# Nanobody Mutations Against Halomonas Cas2

The target is the CRISPR-associated endonuclease Cas2 from Halomonas; in both chains, residues are numbered sequentially.

Target sequence: MAVTGVNWLVCYDIRDSRRLRRVHRCCRHWGMPLQRSVFACALKAEDLGVMIEELRSLMDEGEDDVRLYPIEDLANAIIQGTTRLPLMVESLIRMQQQGIVDDDREPEG

Starting nanobody, the first reference: QVQLVESGGGLVQPGRSLRLSCAASGYIEDFFRTAWYRQAPGKQRELVASIIDTGNTYYADSVKGRFTISRDNGKNTVYLQMNSLKPEDTAVYYCNVLPPDYWGQGTQVTVSS

Computed backbone of the complex, before any changes:
């Protein structure tokens, strides 16, 4: 799959409210929120490197945590609870889980 | 309220140079990163160059050695020096400041014989 799918989870725990806002803004620039302090990103290698360096400049490595986890996709994600994912992310997950889009055979086709 | 204004774009022949400027029309507190993106017709916007508050820079592979990003100390102005321009550099160039993630309106660069 091309870089059109989510391939990284970015998670953070920032101890200072000012640094937290800046890290959050950085993550909003590169990806989409999945849940509090967790972002889904679709990044090519060059952009990942840029994001890592930016996050390093924003955090205090002595008291903050930033973790980036590679993933193949979110197809097997189990989503429970009241908070909804962004519509675009939900659509990508559903398509990856089913491997289909609207069928050409369907009446509206 | 802050607006970013790009300038310096234009039509030039291959091999020539242009210098883009990005100036803020107001005060930007706490920014850590300024970047230039570009978007050619029918293509996704791509990061061209960035500079962070430590002075570290990034350049896309397609522009390394030809483009230089710099920042004016004491001013809210960032520059992109573009040397040895090629037709494939043709695009609208956008300035971006993060945080809070402000974008300029863009300036057209066209490299054509």

All structures and binding effects described here were computed by a model, not measured in a laboratory.

## 1. Y58A

The first mutant carries Y58A, in CDR2 of the nanobody. It is expected to be a much weaker binder, so the reference stays. In the reference, the binder's Tyr58 packs against Glu46 and Val50 of the target. With Ala58 the model no longer settles on a reliable placement of the nanobody, so no new contacts can be read. The likely reason is size: alanine is too small to replace the surface that the tyrosine ring covered.

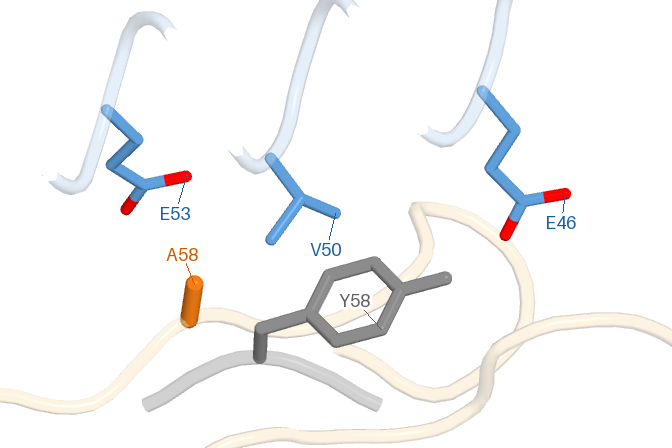
Y58A, with the old side chain in gray, the new one in orange, and target residues Glu46, Val50 and Glu53 in blue. The close-ups each come from a single predicted structure, whose polar contacts are dashed; the text goes by what most predictions agree on, which may be fewer bonds.

## 2. F32Y and N56D

This mutant combines F32Y in CDR1 with N56D in CDR2. Predicted affinity decreases, and neither mutation is kept. The reference's Phe32 packs on Arg22, Cys26, Glu54 and Leu58 of the target, while its Asn56 hydrogen-bonds to the target's Glu53. The mutant has no dependable predicted pose. One plausible contributor is charge, since Asp56 would bring a negative group towards the acidic Glu53, but the pair cannot be separated here.

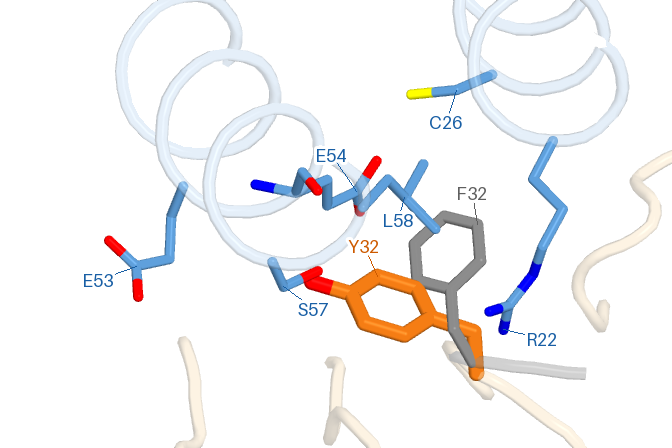
F32Y from this mutant, laid onto the reference pose, near target residues Arg22, Cys26, Glu54 and Leu58.

## 3. F31Y and L98G

Here F31Y in CDR1 is paired with L98G in CDR3. The calculation disfavors the mutant, and the reference is unchanged. Phe31 only grazes the target's Arg22, whereas Leu98 packs on Arg25, Cys26 and His29. Once both are changed, the modelled placement becomes unreliable. Glycine has no side chain with which to cover those three residues, which may account for part of the loss; the share due to Tyr31 is unknown.

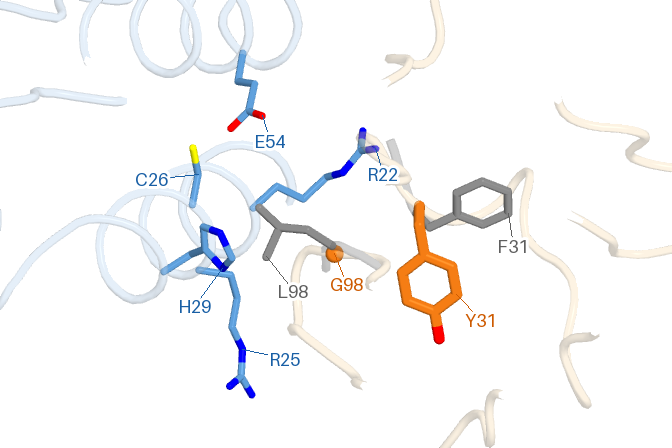
L98G and F31Y laid onto the reference pose, with target residues Arg22, Arg25, Cys26 and His29.

## 4. S50K

A single mutation, S50K, changes a CDR2 position of the nanobody. The mutant is expected to be a much weaker binder and is set aside. Ser50 makes no lasting contact with the target in the reference, so there is no lost interaction to blame, and the model offers no trustworthy pose for Lys50. Perhaps the small serine sits where a long side chain is hard to fit, but the contacts alone do not show this.

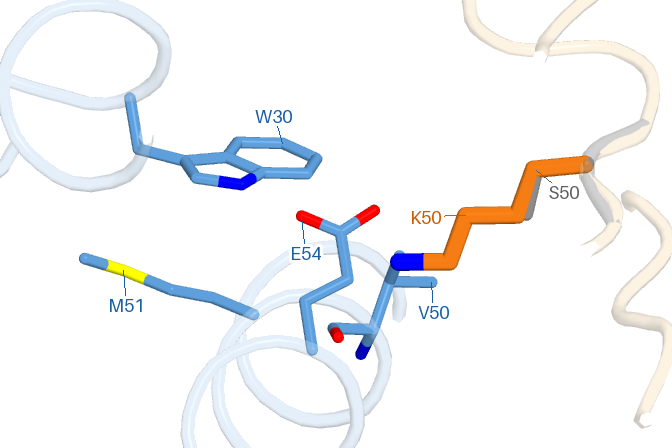
S50K laid onto the reference pose, with target residues Trp30, Val50, Met51 and Glu54.

## 5. S50E and Y58I

Two CDR2 mutations, S50E and Y58I, are made together. Predicted affinity decreases sharply, and the reference carries on as before. Ser50 again has no steady contact to lose, while Tyr58 gives up its packing on the target's Glu46 and Val50. No reliable arrangement replaces it. Isoleucine is nonpolar but lacks an aromatic ring, which may matter at position 58; the larger, charged Glu50 could be equally responsible.

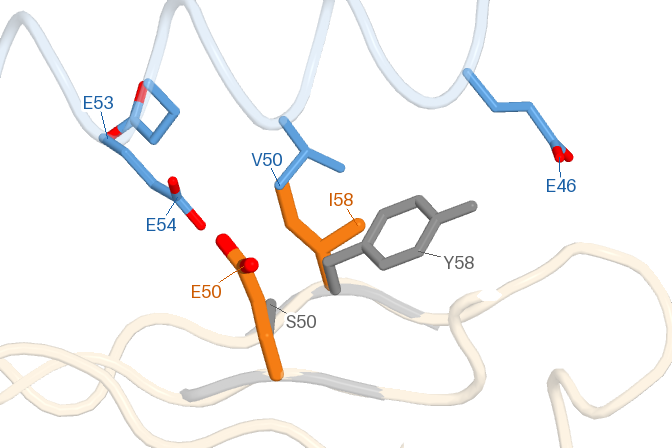
Y58I and S50E laid onto the reference pose, with target residues Glu46, Val50, Glu53 and Glu54.

## 6. N96H

The next mutant has N96H, in CDR3. The calculation strongly disfavors it, so Asn96 remains. In the reference this asparagine makes only slight contact with the target's His29, yet the model cannot place the His96 version with confidence. Histidine is the bulkier side chain, and crowding is one possible explanation. The slight original contact does not by itself explain so large a drop.

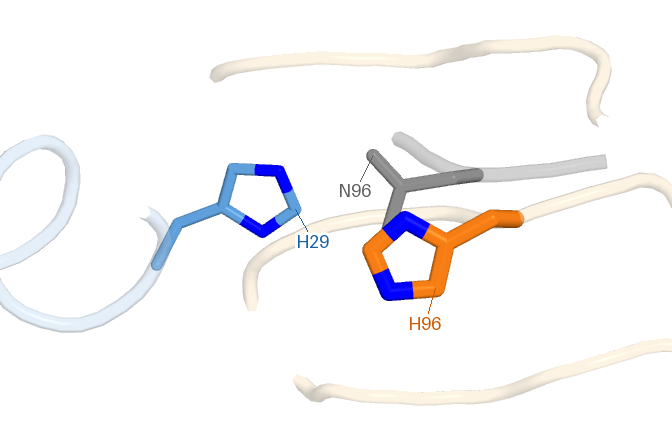
N96H, shown with target residue His29.

## 7. F32H and R33F

Neighboring CDR1 residues change together in this mutant: F32H and R33F. It is expected to be a far weaker binder, and both mutations are dropped. Phe32 had packed on Arg22, Cys26, Glu54 and Leu58 of the target; Arg33 had packed on Glu54 and formed a salt bridge with it. No confident pose shows either interaction surviving. Phenylalanine carries no charge, so it cannot rebuild that salt bridge, a probable part of the loss.

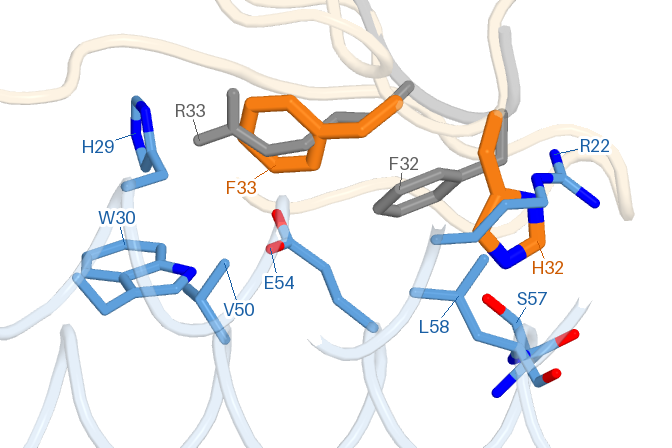
F32H and R33F laid onto the reference pose, with target residues Arg22, His29, Glu54 and Leu58.

## 8. N56R and L98F

This mutant joins N56R in CDR2 to L98F in CDR3. Predicted affinity decreases, and the reference holds. Asn56 had hydrogen-bonded to the target's Glu53, and Leu98 had packed on Arg25, Cys26 and His29. Arg56 could in principle attract the acidic Glu53, but the model gives no dependable pose in which it does. Phe98 is larger than leucine and may fit poorly, though the two effects are not isolated.

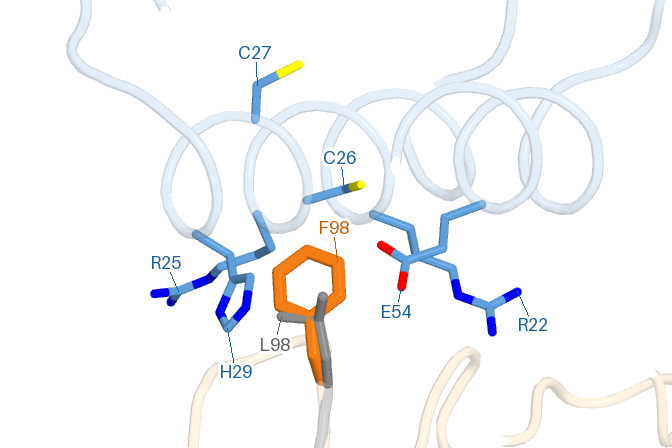
L98F from this mutant, laid onto the reference pose, with target residues Arg25, Cys26 and His29.

## 9. R33K and L98N

R33K in CDR1 and L98N in CDR3 are introduced together. The mutant is disfavored by the calculation and is not carried forward. Arg33 had a salt bridge to the target's Glu54, and Leu98 packed on Arg25, Cys26 and His29. Lys33 keeps the positive charge, yet the predicted pose is still unreliable. Swapping nonpolar Leu98 for polar asparagine may weaken the packing there, but Lys33 cannot be cleared of blame.

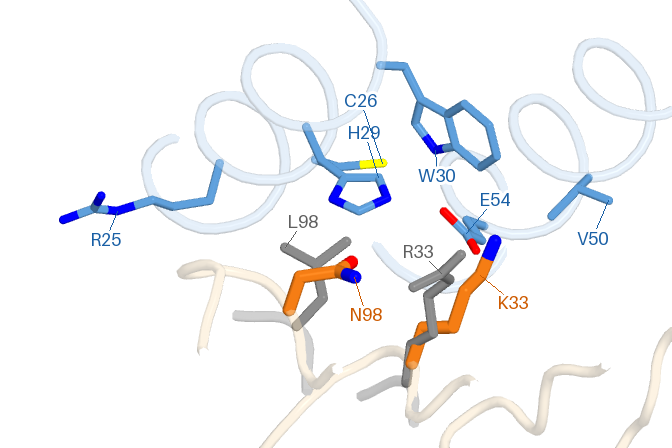
R33K and L98N laid onto the reference pose, with target residues Arg25, Cys26, His29 and Glu54.

## 10. N56T and P100G

The mutations are N56T in CDR2 and P100G in CDR3. Together they are expected to make a weaker binder, so the starting sequence is still the reference. Asn56 had its hydrogen bond to the target's Glu53; Pro100 only brushed Arg25. Neither new residue has a contact that can be trusted. Glycine is more flexible than proline, which might loosen the CDR3 loop, but the result does not separate this from the change at position 56.

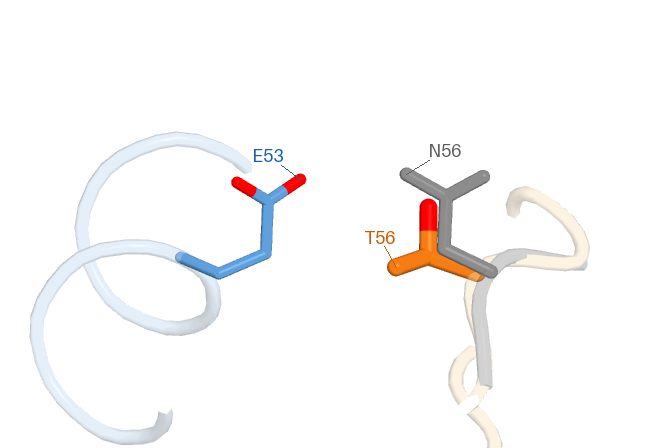
N56T from this mutant, laid onto the reference pose, with target residue Glu53.

## 11. Y58F

Position 58 in CDR2 is changed again, this time by Y58F alone. The calculation strongly favors this mutant, and it becomes the new reference. Tyr58 had packed on the target's Glu46 and Val50; Phe58 packs instead on Glu53, Glu54 and Ser57. Elsewhere, the binder's Asp30 gains a salt bridge with Arg25, its Arg33 a hydrogen bond to His29, and its Glu46 a salt bridge with Lys44. Phenylalanine keeps the aromatic ring but drops the polar hydroxyl, which probably suits the closer packing.

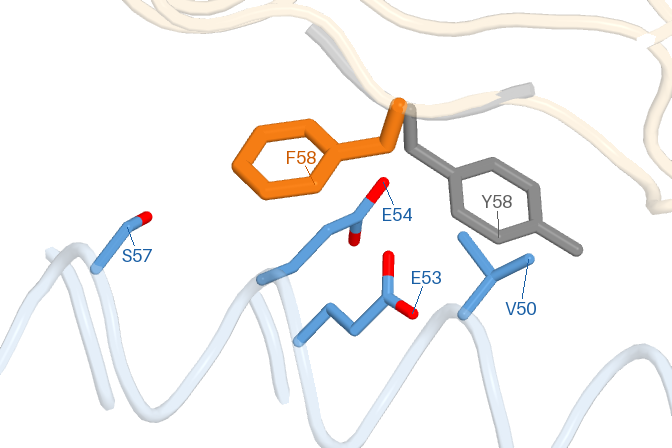
Y58F, with the old binder laid onto the new pose, near target residues Val50, Glu53, Glu54 and Ser57.

## 12. F32Q

Working from the Phe58 reference, the next mutant makes F32Q in CDR1. Predicted affinity drops steeply, and Phe32 is retained. In this reference Phe32 packs on Arg22, Arg25 and Leu58 of the target. Gln32 leaves the model without a confident pose. Glutamine is polar and not aromatic, so it is probably a poor substitute for the broad, nonpolar ring. No second mutation clouds the result.

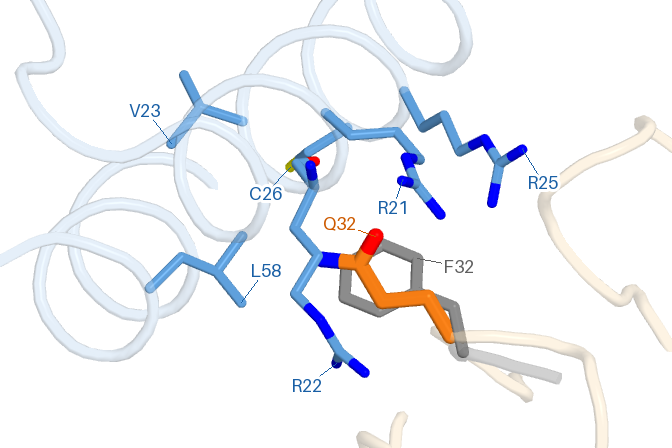
F32Q laid onto the reference pose, with target residues Arg22, Arg25 and Leu58.

## 13. D30W and F32V

D30W and F32V both fall in CDR1. This mutant is expected to bind much more weakly, and the reference does not move. Asp30 had salt bridges with the target's Arg21 and Arg25, while Phe32 packed on Arg22, Arg25 and Leu58. Neither set can be confirmed in the mutant, whose placement is uncertain. Tryptophan lacks the negative charge needed to pair with those arginines, and valine is smaller than phenylalanine; either could contribute.

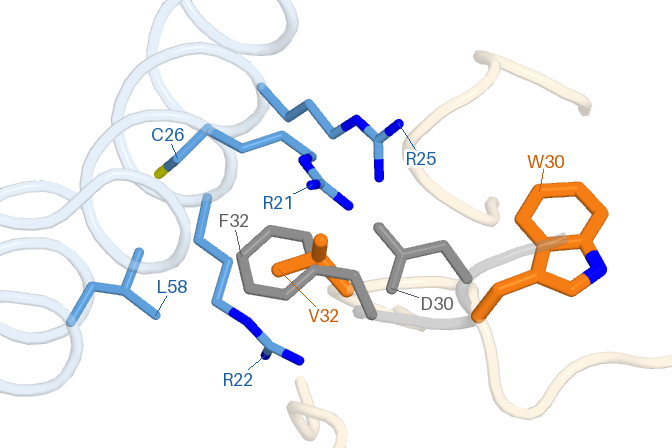
D30W and F32V laid onto the reference pose, with target residues Arg21, Arg22, Arg25 and Leu58.

## 14. F32L

F32L tests the same CDR1 position on its own. The calculation disfavors it by a wide margin, so Phe32 stays. The phenylalanine's packing on the target's Arg22, Arg25 and Leu58 has no reliable counterpart with Leu32. Leucine is nonpolar too, so nonpolar character alone seems insufficient; the aromatic ring itself appears to matter.

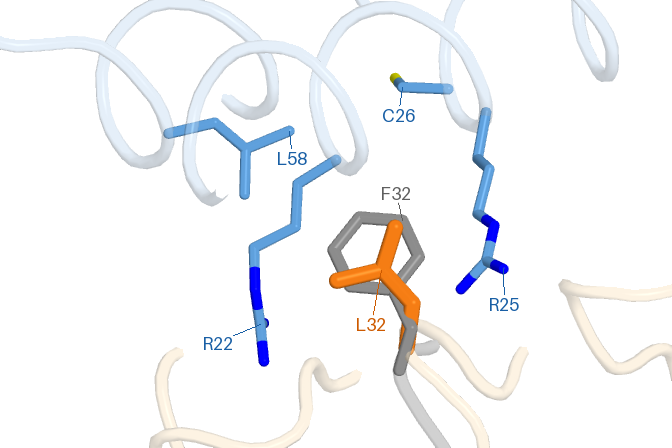
F32L laid onto the reference pose, with target residues Arg22, Arg25 and Leu58.

## 15. I52L and Y59W

Two CDR2 mutations come together: I52L and Y59W. Predicted affinity increases, and the reference now carries both. The local contacts hardly change: residue 52 still lightly touches the target's Ser57 and Leu58, and residue 59 still lightly touches Val50. Asp30 even loses its salt bridges with Arg21 and Arg25. The listed contacts therefore do not explain the gain, and it cannot be assigned to either mutation.

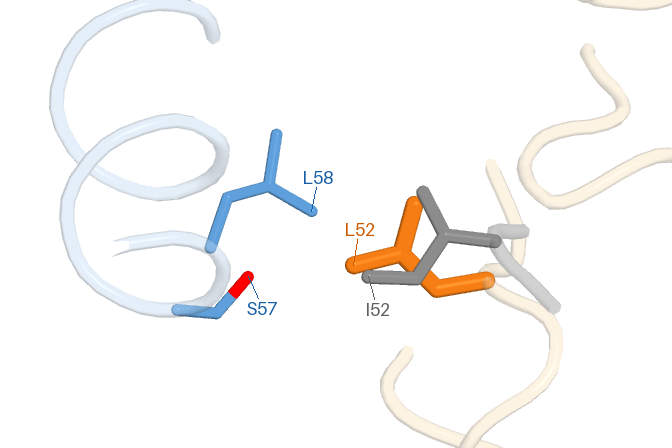
I52L from this mutant, with target residues Ser57 and Leu58.

## 16. L52K

The newly placed Leu52 in CDR2 is now changed by L52K. The mutant is expected to be a far weaker binder, and the reference keeps leucine. Leu52 makes only light contact with the target's Ser57 and Leu58, but Lys52 leaves no pose the model trusts. Putting a positive charge beside nonpolar Leu58 is a likely mismatch.

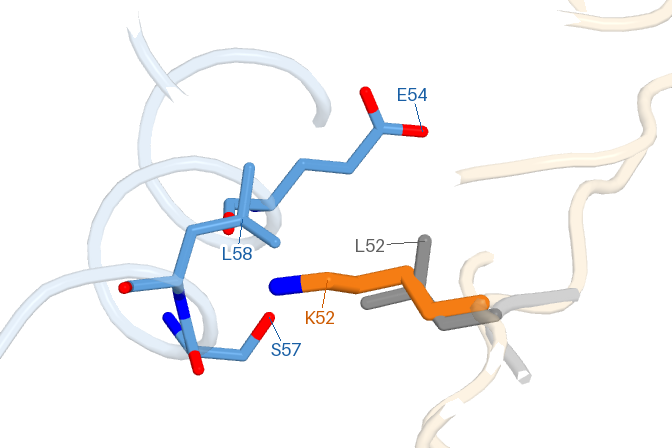
L52K laid onto the reference pose, with target residues Glu54, Ser57 and Leu58.

## 17. R33S and L98G

R33S in CDR1 is combined with L98G in CDR3. Predicted affinity decreases greatly, and both are rejected. In the reference, Arg33 hydrogen-bonds to the target's His29 and packs on and salt-bridges with Glu54; Leu98 packs on Arg25 and His29. The mutant adopts a different pose, with Ser33 against Met88 and Gly98 without a steady contact. Uncharged serine cannot restore the salt bridge, a plausible factor in the shift.

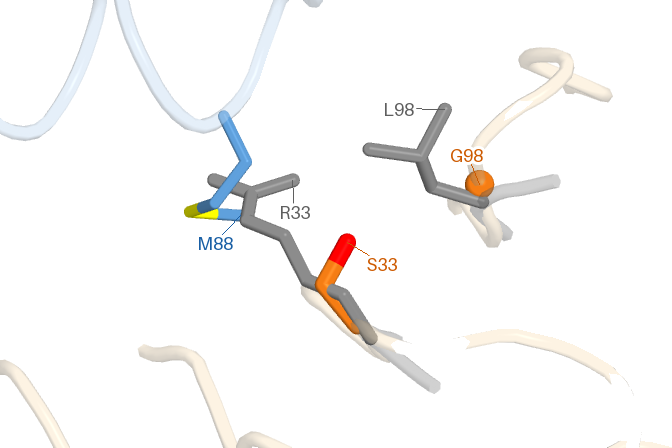
R33S and L98G, with the old binder laid onto the new pose, near target residue Met88.

## 18. T54S and L98G

The last mutant has T54S in CDR2 and L98G in CDR3. It is favored by the calculation and becomes the reference. Residue 54 has no steady target contact before or after, while Gly98 gives up leucine's packing on Arg25 and His29. In exchange, Asp30 regains a salt bridge with Arg25, Phe32 packs on Cys26, and Arg33 packs on His29. Removing the bulk of Leu98 may let these neighbors settle closer, but the role of Ser54 is not isolated.

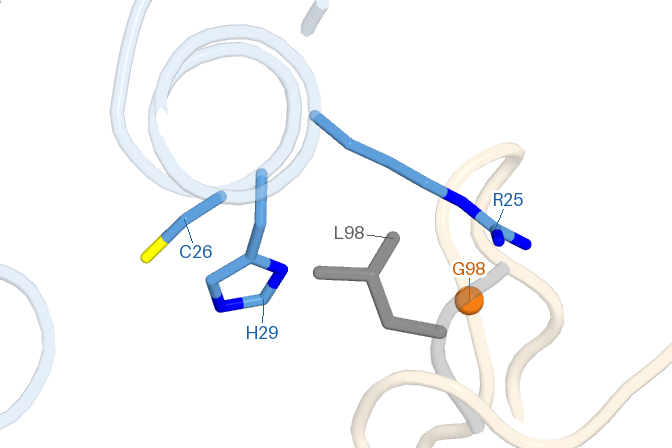
L98G from this mutant, with target residues Arg25, Cys26 and His29.

## The overall best

This last mutant is the best of the series, and is predicted to bind far more strongly than the starting nanobody. It combines Y58F, I52L, Y59W, T54S and L98G.

Final nanobody: QVQLVESGGGLVQPGRSLRLSCAASGYIEDFFRTAWYRQAPGKQRELVASILDSGNTFWADSVKGRFTISRDNGKNTVYLQMNSLKPEDTAVYYCNVGPPDYWGQGTQVTVSS

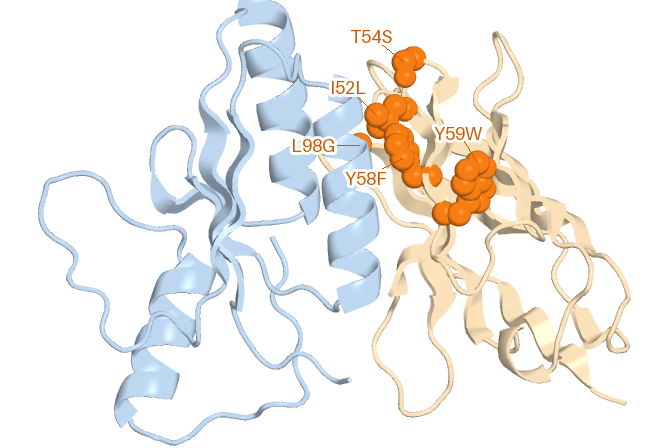
The whole final complex, with the target in pale blue, the binder in pale orange, and the side chains that differ from the start as orange spheres.

## What this target wants from a binder

The predictions favor an aromatic, nonpolar side chain at binder position 32, where Phe32 covers the target's Arg22, Arg25, Cys26 and Leu58. Glutamine and leucine each fail there alone; tyrosine, histidine and valine fail only in pairs. Position 58 also favors phenylalanine, packed on Glu53, Glu54 and Ser57. Alanine is too little, and isoleucine did poorly alongside another change.

Charge should be matched to the surface. Arg33 faces the target's Glu54, and Asp30 can pair with Arg25. Every replacement of Arg33 was disfavored, though always with a partner mutation. Asp30's salt bridges were absent from one improved mutant, so they look helpful rather than essential.

Position 52 suits a nonpolar residue and not lysine. Position 50 is best left as small serine, which hydrogen-bonds to Glu54 in the final model. Asn96 is also best left alone, and changes to Asn56 never helped, although they were never tested singly. Position 98 depends on context: glycine accompanied both losses and a gain, so leucine's packing is not indispensable.

Untested residues also support the final interface: Tyr37 and Asp101 meet His29, Asp53 pairs with Arg22, and Leu47 packs on Trp30 and Val50. The predictions favor keeping these while avoiding lost aromatic rings at 32 and 58, and new charges at 50 and 52.